# Mutating a helical minibinder against FlaF

The target was the flagellar protein FlaF, and the starting design was a 65-residue minibinder with two helices. All structures and binding outcomes described here were computed, not measured.

Target sequence: MQQQAALAYQQTAKKTASPRELEASLLSKSAAQLQRIRDDWDNKKPELDGALTYNRKLWTVFMTSVTSDENPLPTLIKQNVANLGIFVMNHTISTLANPEARRLDVLININKELAAGLRTQQNQDEEAPKGAHPAL

Starting binder: MNLKGLSKEELERMMERFQKEFEERFEELEKEVEENGGDEEAERELEEFVESYVRKFAAFIRLLS

Backbone model:
């Protein structure tokens, strides 16, 4: 599971100037997995450890990539991601120690909000003025 | 475009201020959760603070991309 997230992340970084779409997709998938457990807690609680571990590993890869010296993002952005990651790690430990469905809400919301922030693409005045150049 | 007209430098100063506020308040809230033995109200306050912070951070990321 950790290897799948790392591989997908690396492929996006190699192929596009905007790896943010893949990061957003992975964050959204993890949020959906956690949401399904939250919504059906009595039946899906046994899946909790795996889902939390997947989210933690995704955040580990995300934080490692963002804080790398080779990542061109501003230092301030890198610090903010690290701060959020610390919360995610601590909250995951707390939830594993004392499982409650409501504790998933903050993780779901963090992932959703970040995914939305990373997705800047659907800017919709796409009625291009017929330029031969498709993109900027 | 609530933030149109702001330079990149102005956006960075705003985010730097938010990040400092986060670090200081986050430590205070974590201590409250530890000292109150898992008090549900303290935990919710920390969670709501982090959610508010991530919304601001996500908006900042969107403006930079």
């Amino acid at each position: 599971m950790q290897q799948q997230a790392a591989l997908a992340y690396q492929q996006t970084a190699k192929k596009t100037a905007s790896p943010r779409e893949l990061e957003a997709s992975l964050l959204s998938k993890s949020a959906a997995q956690l949401q399904r457990i939250r919504d059906d807690w009595d039946n899906k609680k046994p899946e909790l450890d795996g889902a939390l571990t997947y989210n933690r590993k995704l955040w580990t890869v995300f934080m490692t990539s963002v804080t790398s010296d080779e990542n061109p993002l501003p230092t301030l952005i890198k610090q903010n991601v690290a701060n959020l990651g610390i919360f995610v790690m601590n909250h995951t430990i707390s939830t594993l120690a004392n499982p409650e469905a409501r504790r998933l809400d903050v993780l779901i919301n963090i992932n959703k909000e970040l995914a939305a922030g990373l997705r800047t693409q659907q800017n919709q005045d796409e009625e291009a003025p017929k330029g031969a150049h498709p993109a900027l | 475009m609530n933030l149109k007209g702001l330079s990149k430098e102005e956006l960075e100063r705003m985010m730097e201020r938010f990040q400092k506020e986060f670090e200081e308040r986050f430590e205070e809230l974590e201590k409250e959760v530890e000292e109150n033995g898992g008090d549900e109200e303290a935990e919710r306050e920390l969670e709501e603070f982090v959610e508010s912070y991530v919304r601001k951070f996500a908006a900042f990321i969107r403006l930079l991309s």

The binder's first helix lay along target residues Leu76, Asn83 and Phe87. Its second helix supplied most of the nonpolar contact, setting Val50, Tyr53, Val54 and Phe57 against a surface that included the target's Ile77, Leu84, Phe87, Ile110 and Leu114. At one end, binder Glu40 and Glu43 formed salt bridges with target Arg102, and Glu43 also paired with target Arg103.

## Round 1: isoleucine in place of Leu46

Binder Leu46, in the second helix, rested against target Phe87. Against the target, the isoleucine form was predicted to perform worse than the running best, here the starting design.

Isoleucine only grazed the ring, and binder Glu23 lost its hydrogen bond to target Asn83. Branching closer to the backbone probably gave the wrong shape to reach Phe87.

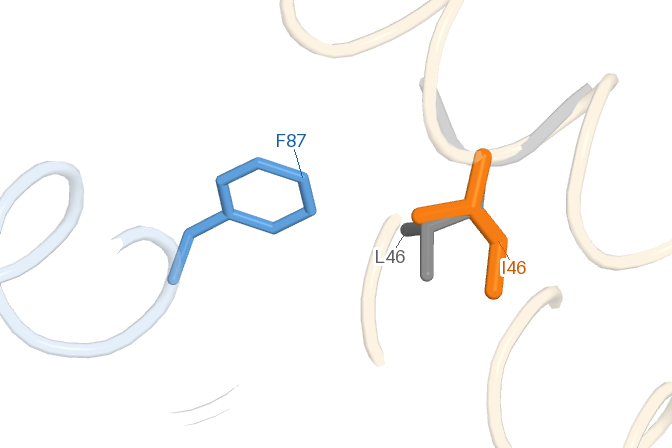
Isoleucine in place of Leu46 beside target Phe87, with the old side chain gray, the new one orange and the target blue. Each close-up shows one of several predicted models, with close polar atoms joined by dashes; only those that persist from model to model count as bonds in the text.

## Round 2: tyrosine in place of Met15, histidine of Phe22, leucine of Glu51

Binder Met15 touched target Leu76, Phe22 touched target Asn83, and Glu51 met target Val106 and Asn109. As a result of these mutations, predicted affinity was lost.

Tyr15 made hydrogen bonds to target Asn80 and the Leu76 backbone, but His22 found no lasting partner and Leu51 could not keep the hydrogen bond to Asn109. The losses may have outweighed the gains, although no single mutation could be blamed.

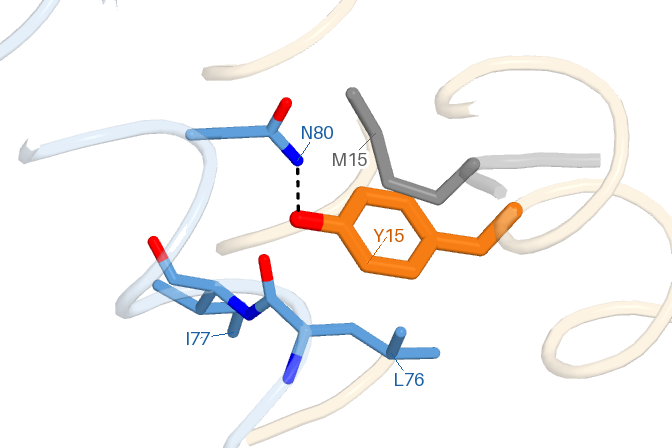
Tyrosine in place of Met15, with target Leu76, Ile77 and Asn80.

## Round 3: serine in place of Glu21, leucine of Glu23, lysine of Arg55, glycine of Ala58

Binder Glu21 had no stable contact, and Glu23 hydrogen-bonded to target Asn83. Binder Arg55 lay against target Glu113, which Ala58 only brushed. With these mutations, computed affinity fell sharply, and the starting design stayed.

The complex could not be modelled reliably, so contacts offered no explanation. Glycine may have destabilized the second helix.

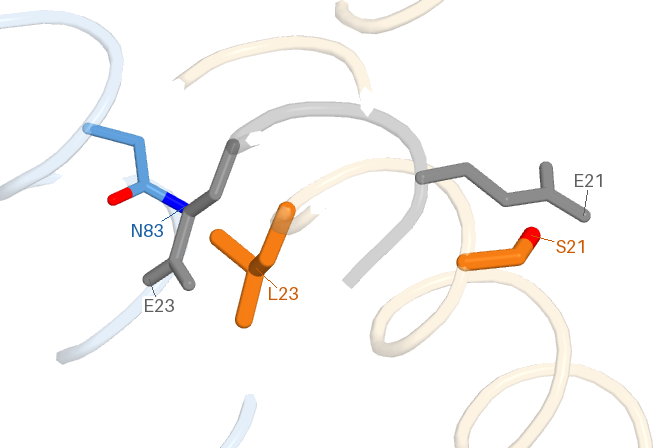
Leucine in place of Glu23 and serine in place of Glu21, with target Asn83.

## Round 4: leucine in place of Met15, alanine of Val54, threonine of Ser65

Binder Met15 touched target Leu76, Val54 sat among target Leu84, Ile110, Glu113 and Leu114, and the terminal Ser65 had no regular partner. This variant was predicted to bind more tightly than the running best and replaced it.

Leu15 added target Ile77, while Ala54 kept only Leu84 and Ile110. Thr65 hydrogen-bonded to target Arg20 and touched target Leu73, and binder Gln19 gained a hydrogen bond to target Asn80. Better anchoring of this end plausibly helped, but the mutations' effects could not be separated.

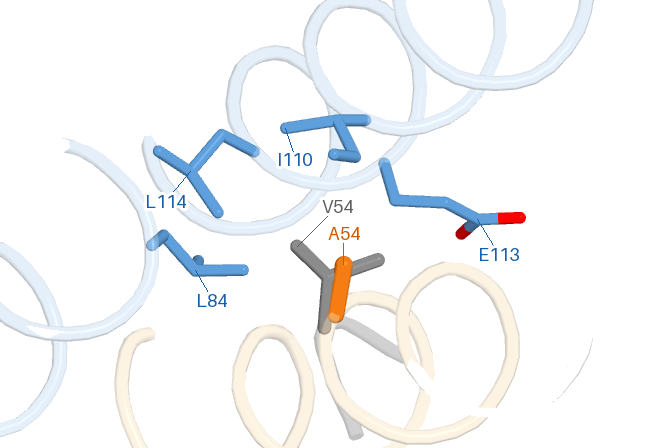
Alanine in place of Val54, with target Leu84, Ile110, Glu113 and Leu114.

## Round 5: lysine in place of Arg55

Binder Arg55 now formed a salt bridge with target Glu113. The lysine variant was expected to bind more tightly than the running best and was carried forward.

Lys55 stayed against Glu113 without the salt bridge, and binder Thr65 reached target Ile77. The smaller side chain may have let the helix settle, though the contacts did not clearly explain the gain.

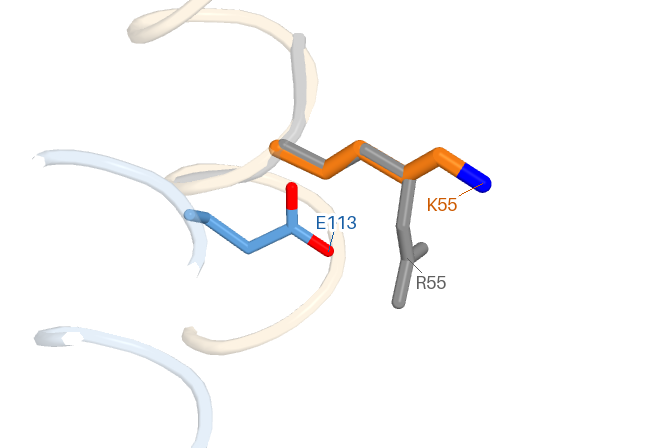
Lysine in place of Arg55, with target Glu113.

## Round 6: serine in place of Glu51

Binder Glu51 lay against target Val106 and Asn109, hydrogen-bonding to both. Against the target, the serine form performed better in the predictions and became the running best.

Ser51 kept the bond to Asn109, and binder Val50 gained contact with Val106. A short polar group apparently sufficed, and removing a negative charge near target Asp105 may also have helped.

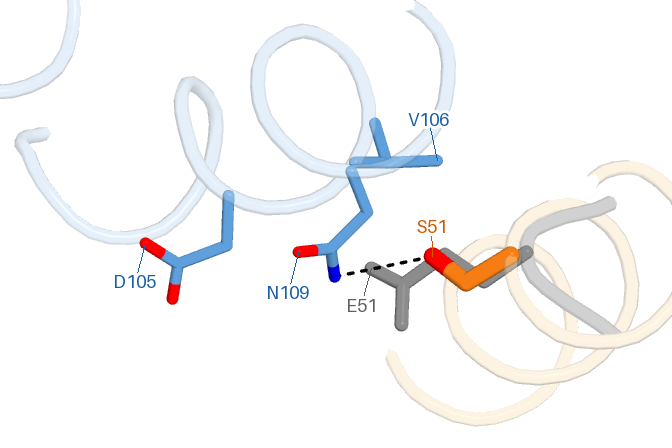
Serine in place of Glu51, with target Asp105, Val106 and Asn109.

## Round 7: valine in place of Ile61

Binder Ile61, late in the second helix, touched target Gly117 and Leu118. With valine, modelled affinity stayed about where it was, and the running best was unchanged.

Val61 held Leu118 but not Gly117, and binder Ala54 lost target Leu84. The extra methyl group of isoleucine seemed dispensable.

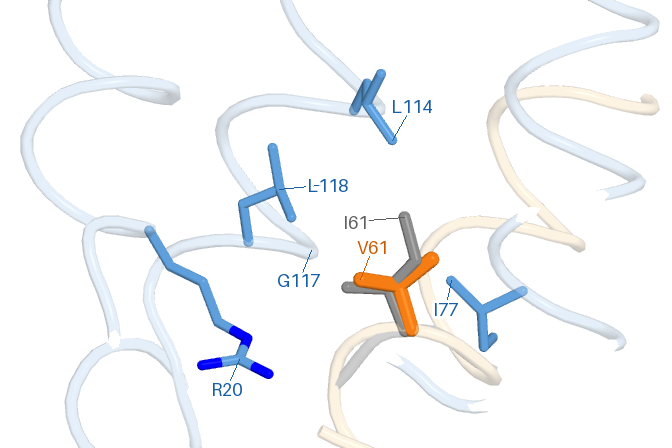
Valine in place of Ile61, with target Leu114, Gly117 and Leu118.

## Round 8: phenylalanine in place of Leu15, arginine of Gln19, lysine of Glu43, arginine of Lys55

Binder Leu15 touched target Leu76 and Ile77, and Gln19 hydrogen-bonded to target Gln79 and Asn80. Binder Glu43 paired with target Arg102 and Arg103, while Lys55 met target Glu113. This variant was predicted to bind far less tightly than the running best.

Phe15 lost Ile77, Arg19 lost Asn80, and Arg55 stayed on Glu113. Lys43 gave up the salt bridges and placed a positive charge beside Arg103. Repulsion and poorer fit could both have contributed.

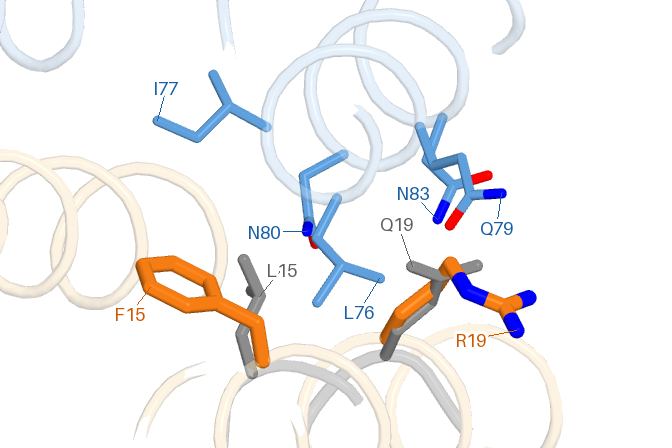
Arginine in place of Gln19 and phenylalanine in place of Leu15, with target Leu76, Ile77, Gln79 and Asn80.

## Round 9: isoleucine in place of Gln19

From the first helix, binder Gln19 hydrogen-bonded to target Gln79 and Asn80. The isoleucine variant was expected to bind much less tightly than the running best.

No dependable binding arrangement emerged. An isoleucine side chain cannot form hydrogen bonds, so it probably left those target amides unsatisfied.

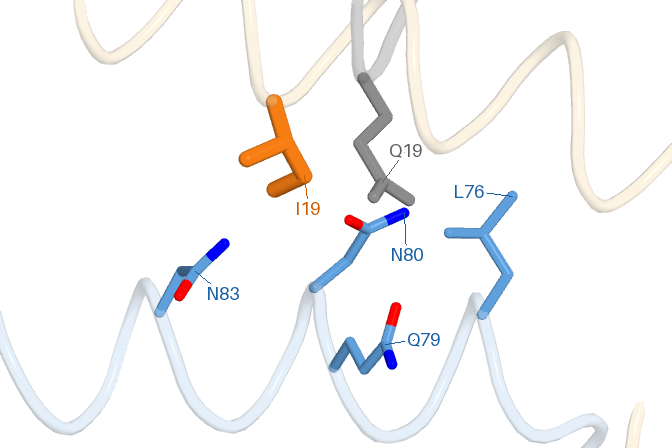
Isoleucine in place of Gln19, with target Leu76, Gln79, Asn80 and Asn83.

## Round 10: valine in place of Leu15

Binder Leu15 spanned target Leu76 and Ile77. Against the target, the valine form was computed to perform far worse than the running best.

Val15 reached only Leu76, and binder Gln19 and Glu23 lost their hydrogen bonds to target Asn80 and Asn83, respectively. Valine was probably too short to seat the first helix well.

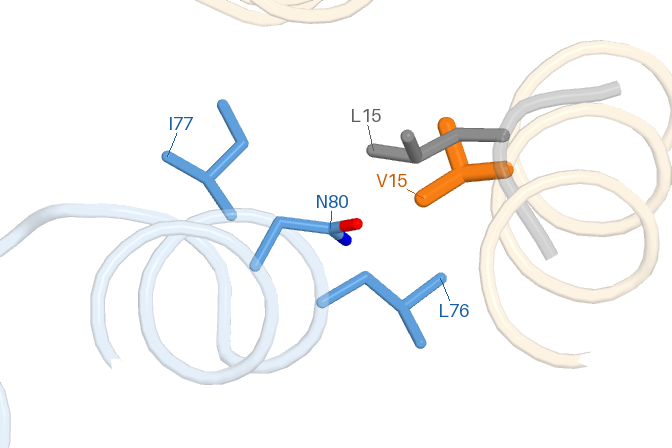
Valine in place of Leu15, with target Leu76, Ile77 and Asn80.

## Round 11: leucine in place of Phe57

Binder Phe57 nestled among target Ile77, Asn80, Val81 and Leu84. As a result of the mutation, predicted affinity was neither clearly gained nor lost, and phenylalanine stayed.

Leu57 retained only Asn80 and Val81. A sizeable nonpolar side chain seemed adequate here even without an aromatic ring.

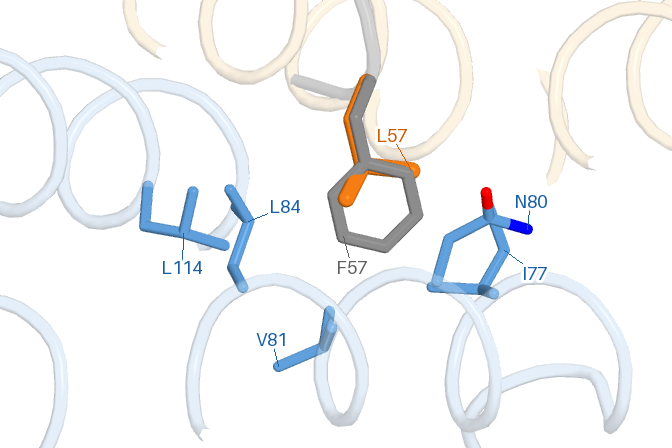
Leucine in place of Phe57, with target Ile77, Asn80, Val81 and Leu84.

## Round 12: phenylalanine in place of Glu12, serine of Asn36, isoleucine of Arg44, valine of Ile61

Binder Glu12 and Arg44 just grazed target Leu76 and Arg102, respectively. Binder Asn36 had no lasting contact, and Ile61 touched target Gly117 and Leu118. With these mutations, predicted affinity rose, and all four were carried forward.

Phe12 covered target Pro74 and Leu76, Ile44 leaned on Arg102, Val61 kept Leu118, and Ser36 remained unengaged. Since valine alone had been neutral, the added nonpolar contact or the removal of positive charge near Arg102 seemed likelier causes.

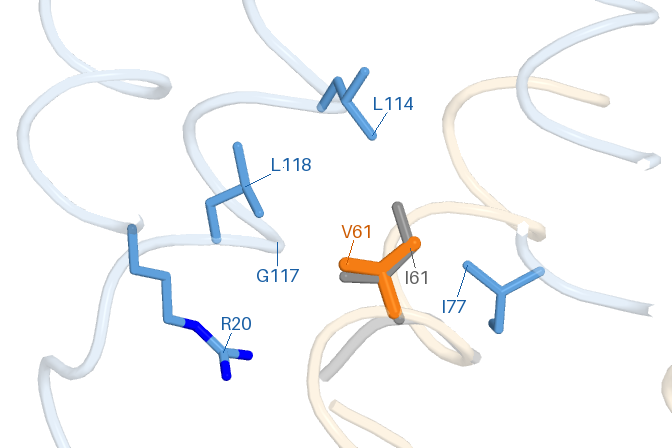
Valine in place of Ile61, with target Arg20, Ile77, Leu114, Gly117 and Leu118.

## Round 13: phenylalanine in place of Gln19, glutamine of Glu40 and Ile44, aspartate of Glu47

Binder Gln19 bonded to target Gln79 and Asn80. Binder Glu40 and Glu47 formed salt bridges with target Arg102, which Ile44 also touched. This variant was predicted to bind far less tightly than the running best.

Its placement on the target was uncertain. Removing both the amide at position 19 and the charge at 40 could have weakened two separate anchors.

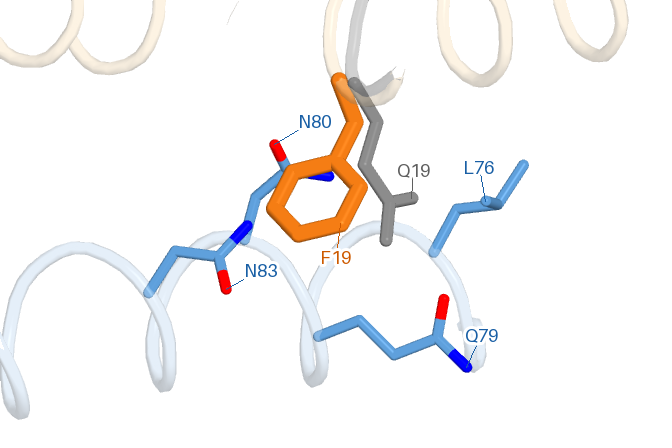
Phenylalanine in place of Gln19, laid onto the earlier design's pose, with target Leu76, Gln79, Asn80 and Asn83.

## Round 14: histidine in place of Leu15

Binder Leu15 still lay across target Leu76 and Ile77. The histidine variant was expected to bind much more weakly than the running best.

His15 kept both contacts and added a hydrogen bond to target Asn80. However, binder Gln19 and Tyr53 each lost part of their hold on Asn80, and Phe12 left target Pro74. The polar ring apparently disturbed its neighbours.

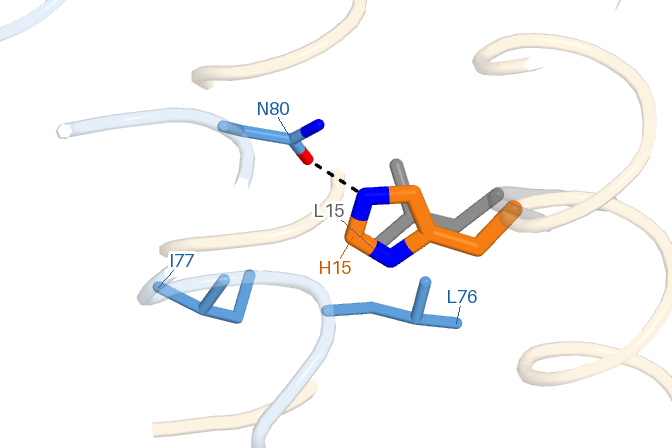
Histidine in place of Leu15, with target Leu76, Ile77 and Asn80.

## Round 15: tyrosine in place of Phe26, phenylalanine of Glu40 and Tyr53, aspartate of Glu47

Binder Phe26 touched target Phe87, Glu40 and Glu47 paired with target Arg102, and Tyr53 hydrogen-bonded to target Asn80. Against the target, this form was modelled as performing far worse than the running best.

Tyr26 kept Phe87, but both salt bridges vanished, Asp47 sat near the like-charged target Asp105, and Phe53 held only target Leu84. These polar changes probably shared the responsibility.

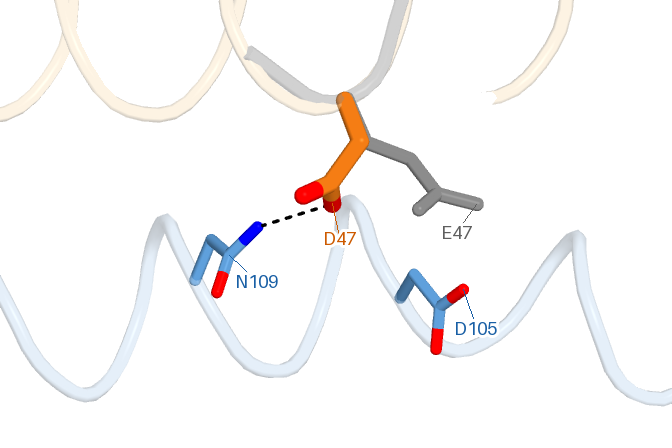
Aspartate in place of Glu47, with the old binder laid onto the new pose beside target Asp105 and Asn109.

## Round 16: threonine in place of Phe22, aspartate of Glu40, tryptophan of Ile44, serine of Ala58

Binder Phe22 touched target Asn83, Glu40 and Ile44 engaged target Arg102, and Ala58 met target Glu113. As a result of these mutations, computed affinity was lost.

Ser58 hydrogen-bonded to the target backbone at Glu113 and Gly117, and Asp40 kept the salt bridge but approached target Glu100. Thr22 disengaged, Trp44 scarcely reached Arg102, and binder Gln19 lost target Asn80. The new bonds apparently could not compensate.

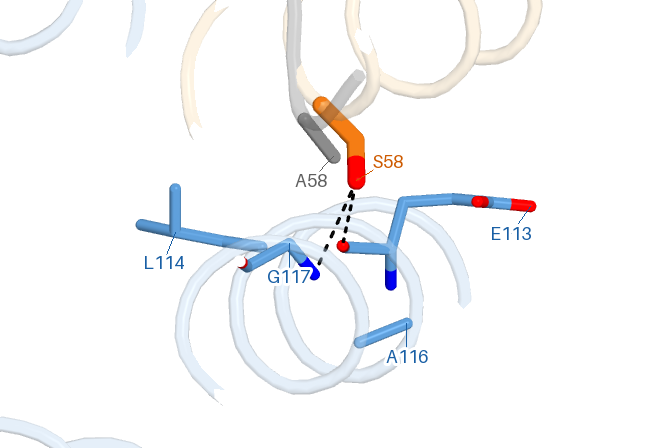
Serine in place of Ala58, with target Glu113, Leu114, Ala116 and Gly117.

## Round 17: tyrosine in place of Leu15

Binder Leu15 made nonpolar contact with target Leu76 and Ile77. With tyrosine, predicted affinity fell steeply.

Tyr15 hydrogen-bonded to target Asn80 and the Leu76 backbone but lost Ile77, while binder Gln19 no longer rested against Asn80. As with histidine, new hydrogen bonds seemed a poor exchange for leucine's fit.

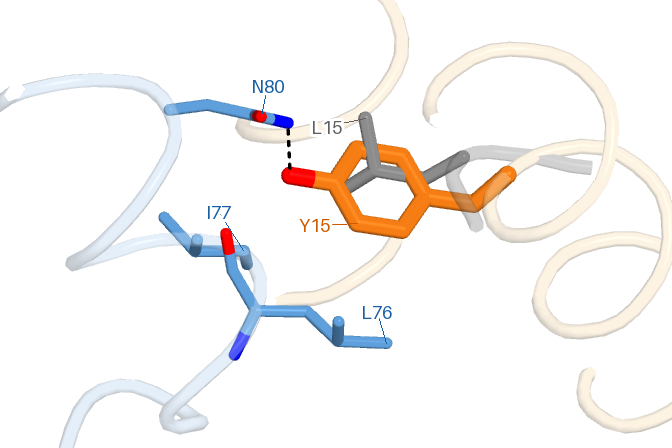
Tyrosine in place of Leu15, with target Leu76, Ile77 and Asn80.

## Round 18: arginine in place of Phe57

Binder Phe57 occupied a pocket lined by target Ile77, Asn80, Val81, Leu84 and Leu114. The arginine variant was predicted to bind far less tightly than the running best.

No trustworthy model of the complex resulted. Since leucine had been tolerated, burying a charge was a likelier cause than losing the ring.

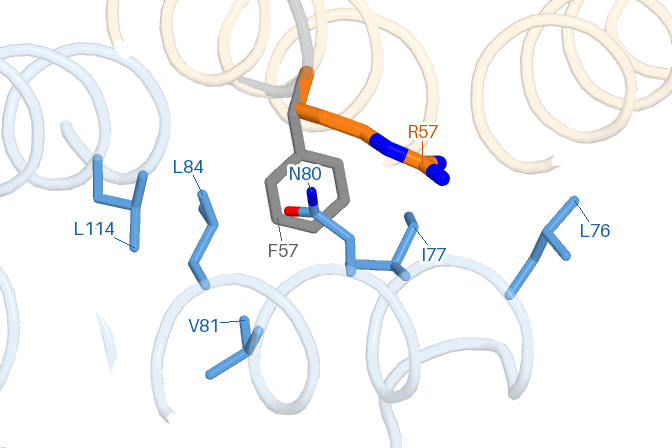
Arginine in place of Phe57, with target Ile77, Asn80, Val81, Leu84 and Leu114.

## The final design

The best design overall came from round 12 and was predicted to bind far better than the start. It carried Leu15, Ala54 and Thr65 from round 4, Lys55 from round 5, Ser51 from round 6, and Phe12, Ser36, Ile44 and Val61 from round 12.

Final binder: MNLKGLSKEELFRMLERFQKEFEERFEELEKEVEESGGDEEAEIELEEFVSSYAKKFAAFVRLLT

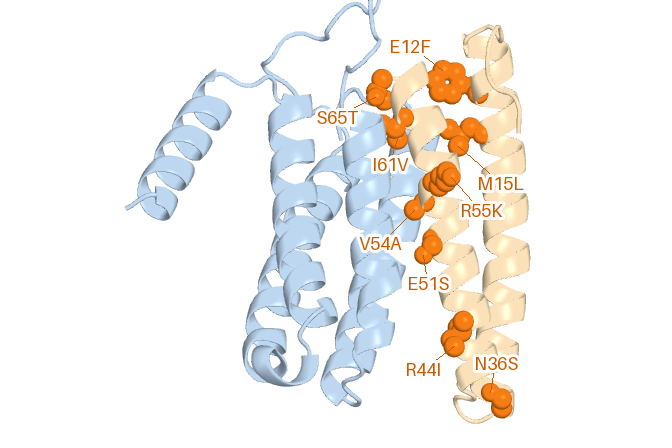
The final complex, with the target pale blue, the binder pale orange and the mutated side chains as orange spheres.

## What FlaF wants from a binder

The predictions favored well-fitted nonpolar cover around target Leu76, Ile77 and Val81, with leucine at binder position 15 and phenylalanine or leucine at 57. Beside this patch they favored binder Gln19, hydrogen-bonded to target Gln79 and Asn80. Binder Phe12, Phe26, Val50, Tyr53 and Thr65 extended the interface, though their individual contributions were not isolated.

Along the second helix, the favored designs kept glutamates at 40, 43 and 47 facing the target's Arg102 and Arg103 patch. Serine was preferred to glutamate at binder position 51 and lysine to arginine at 55, while 61 accepted valine or isoleucine.

The predictions disfavored valine or aromatic rings at binder position 15, nonpolar residues at 19, isoleucine at 46 and arginine at 57. Combined mutations also argued against bringing like charges together across the interface, or adding hydrogen bonds at the expense of existing contacts around target Asn80.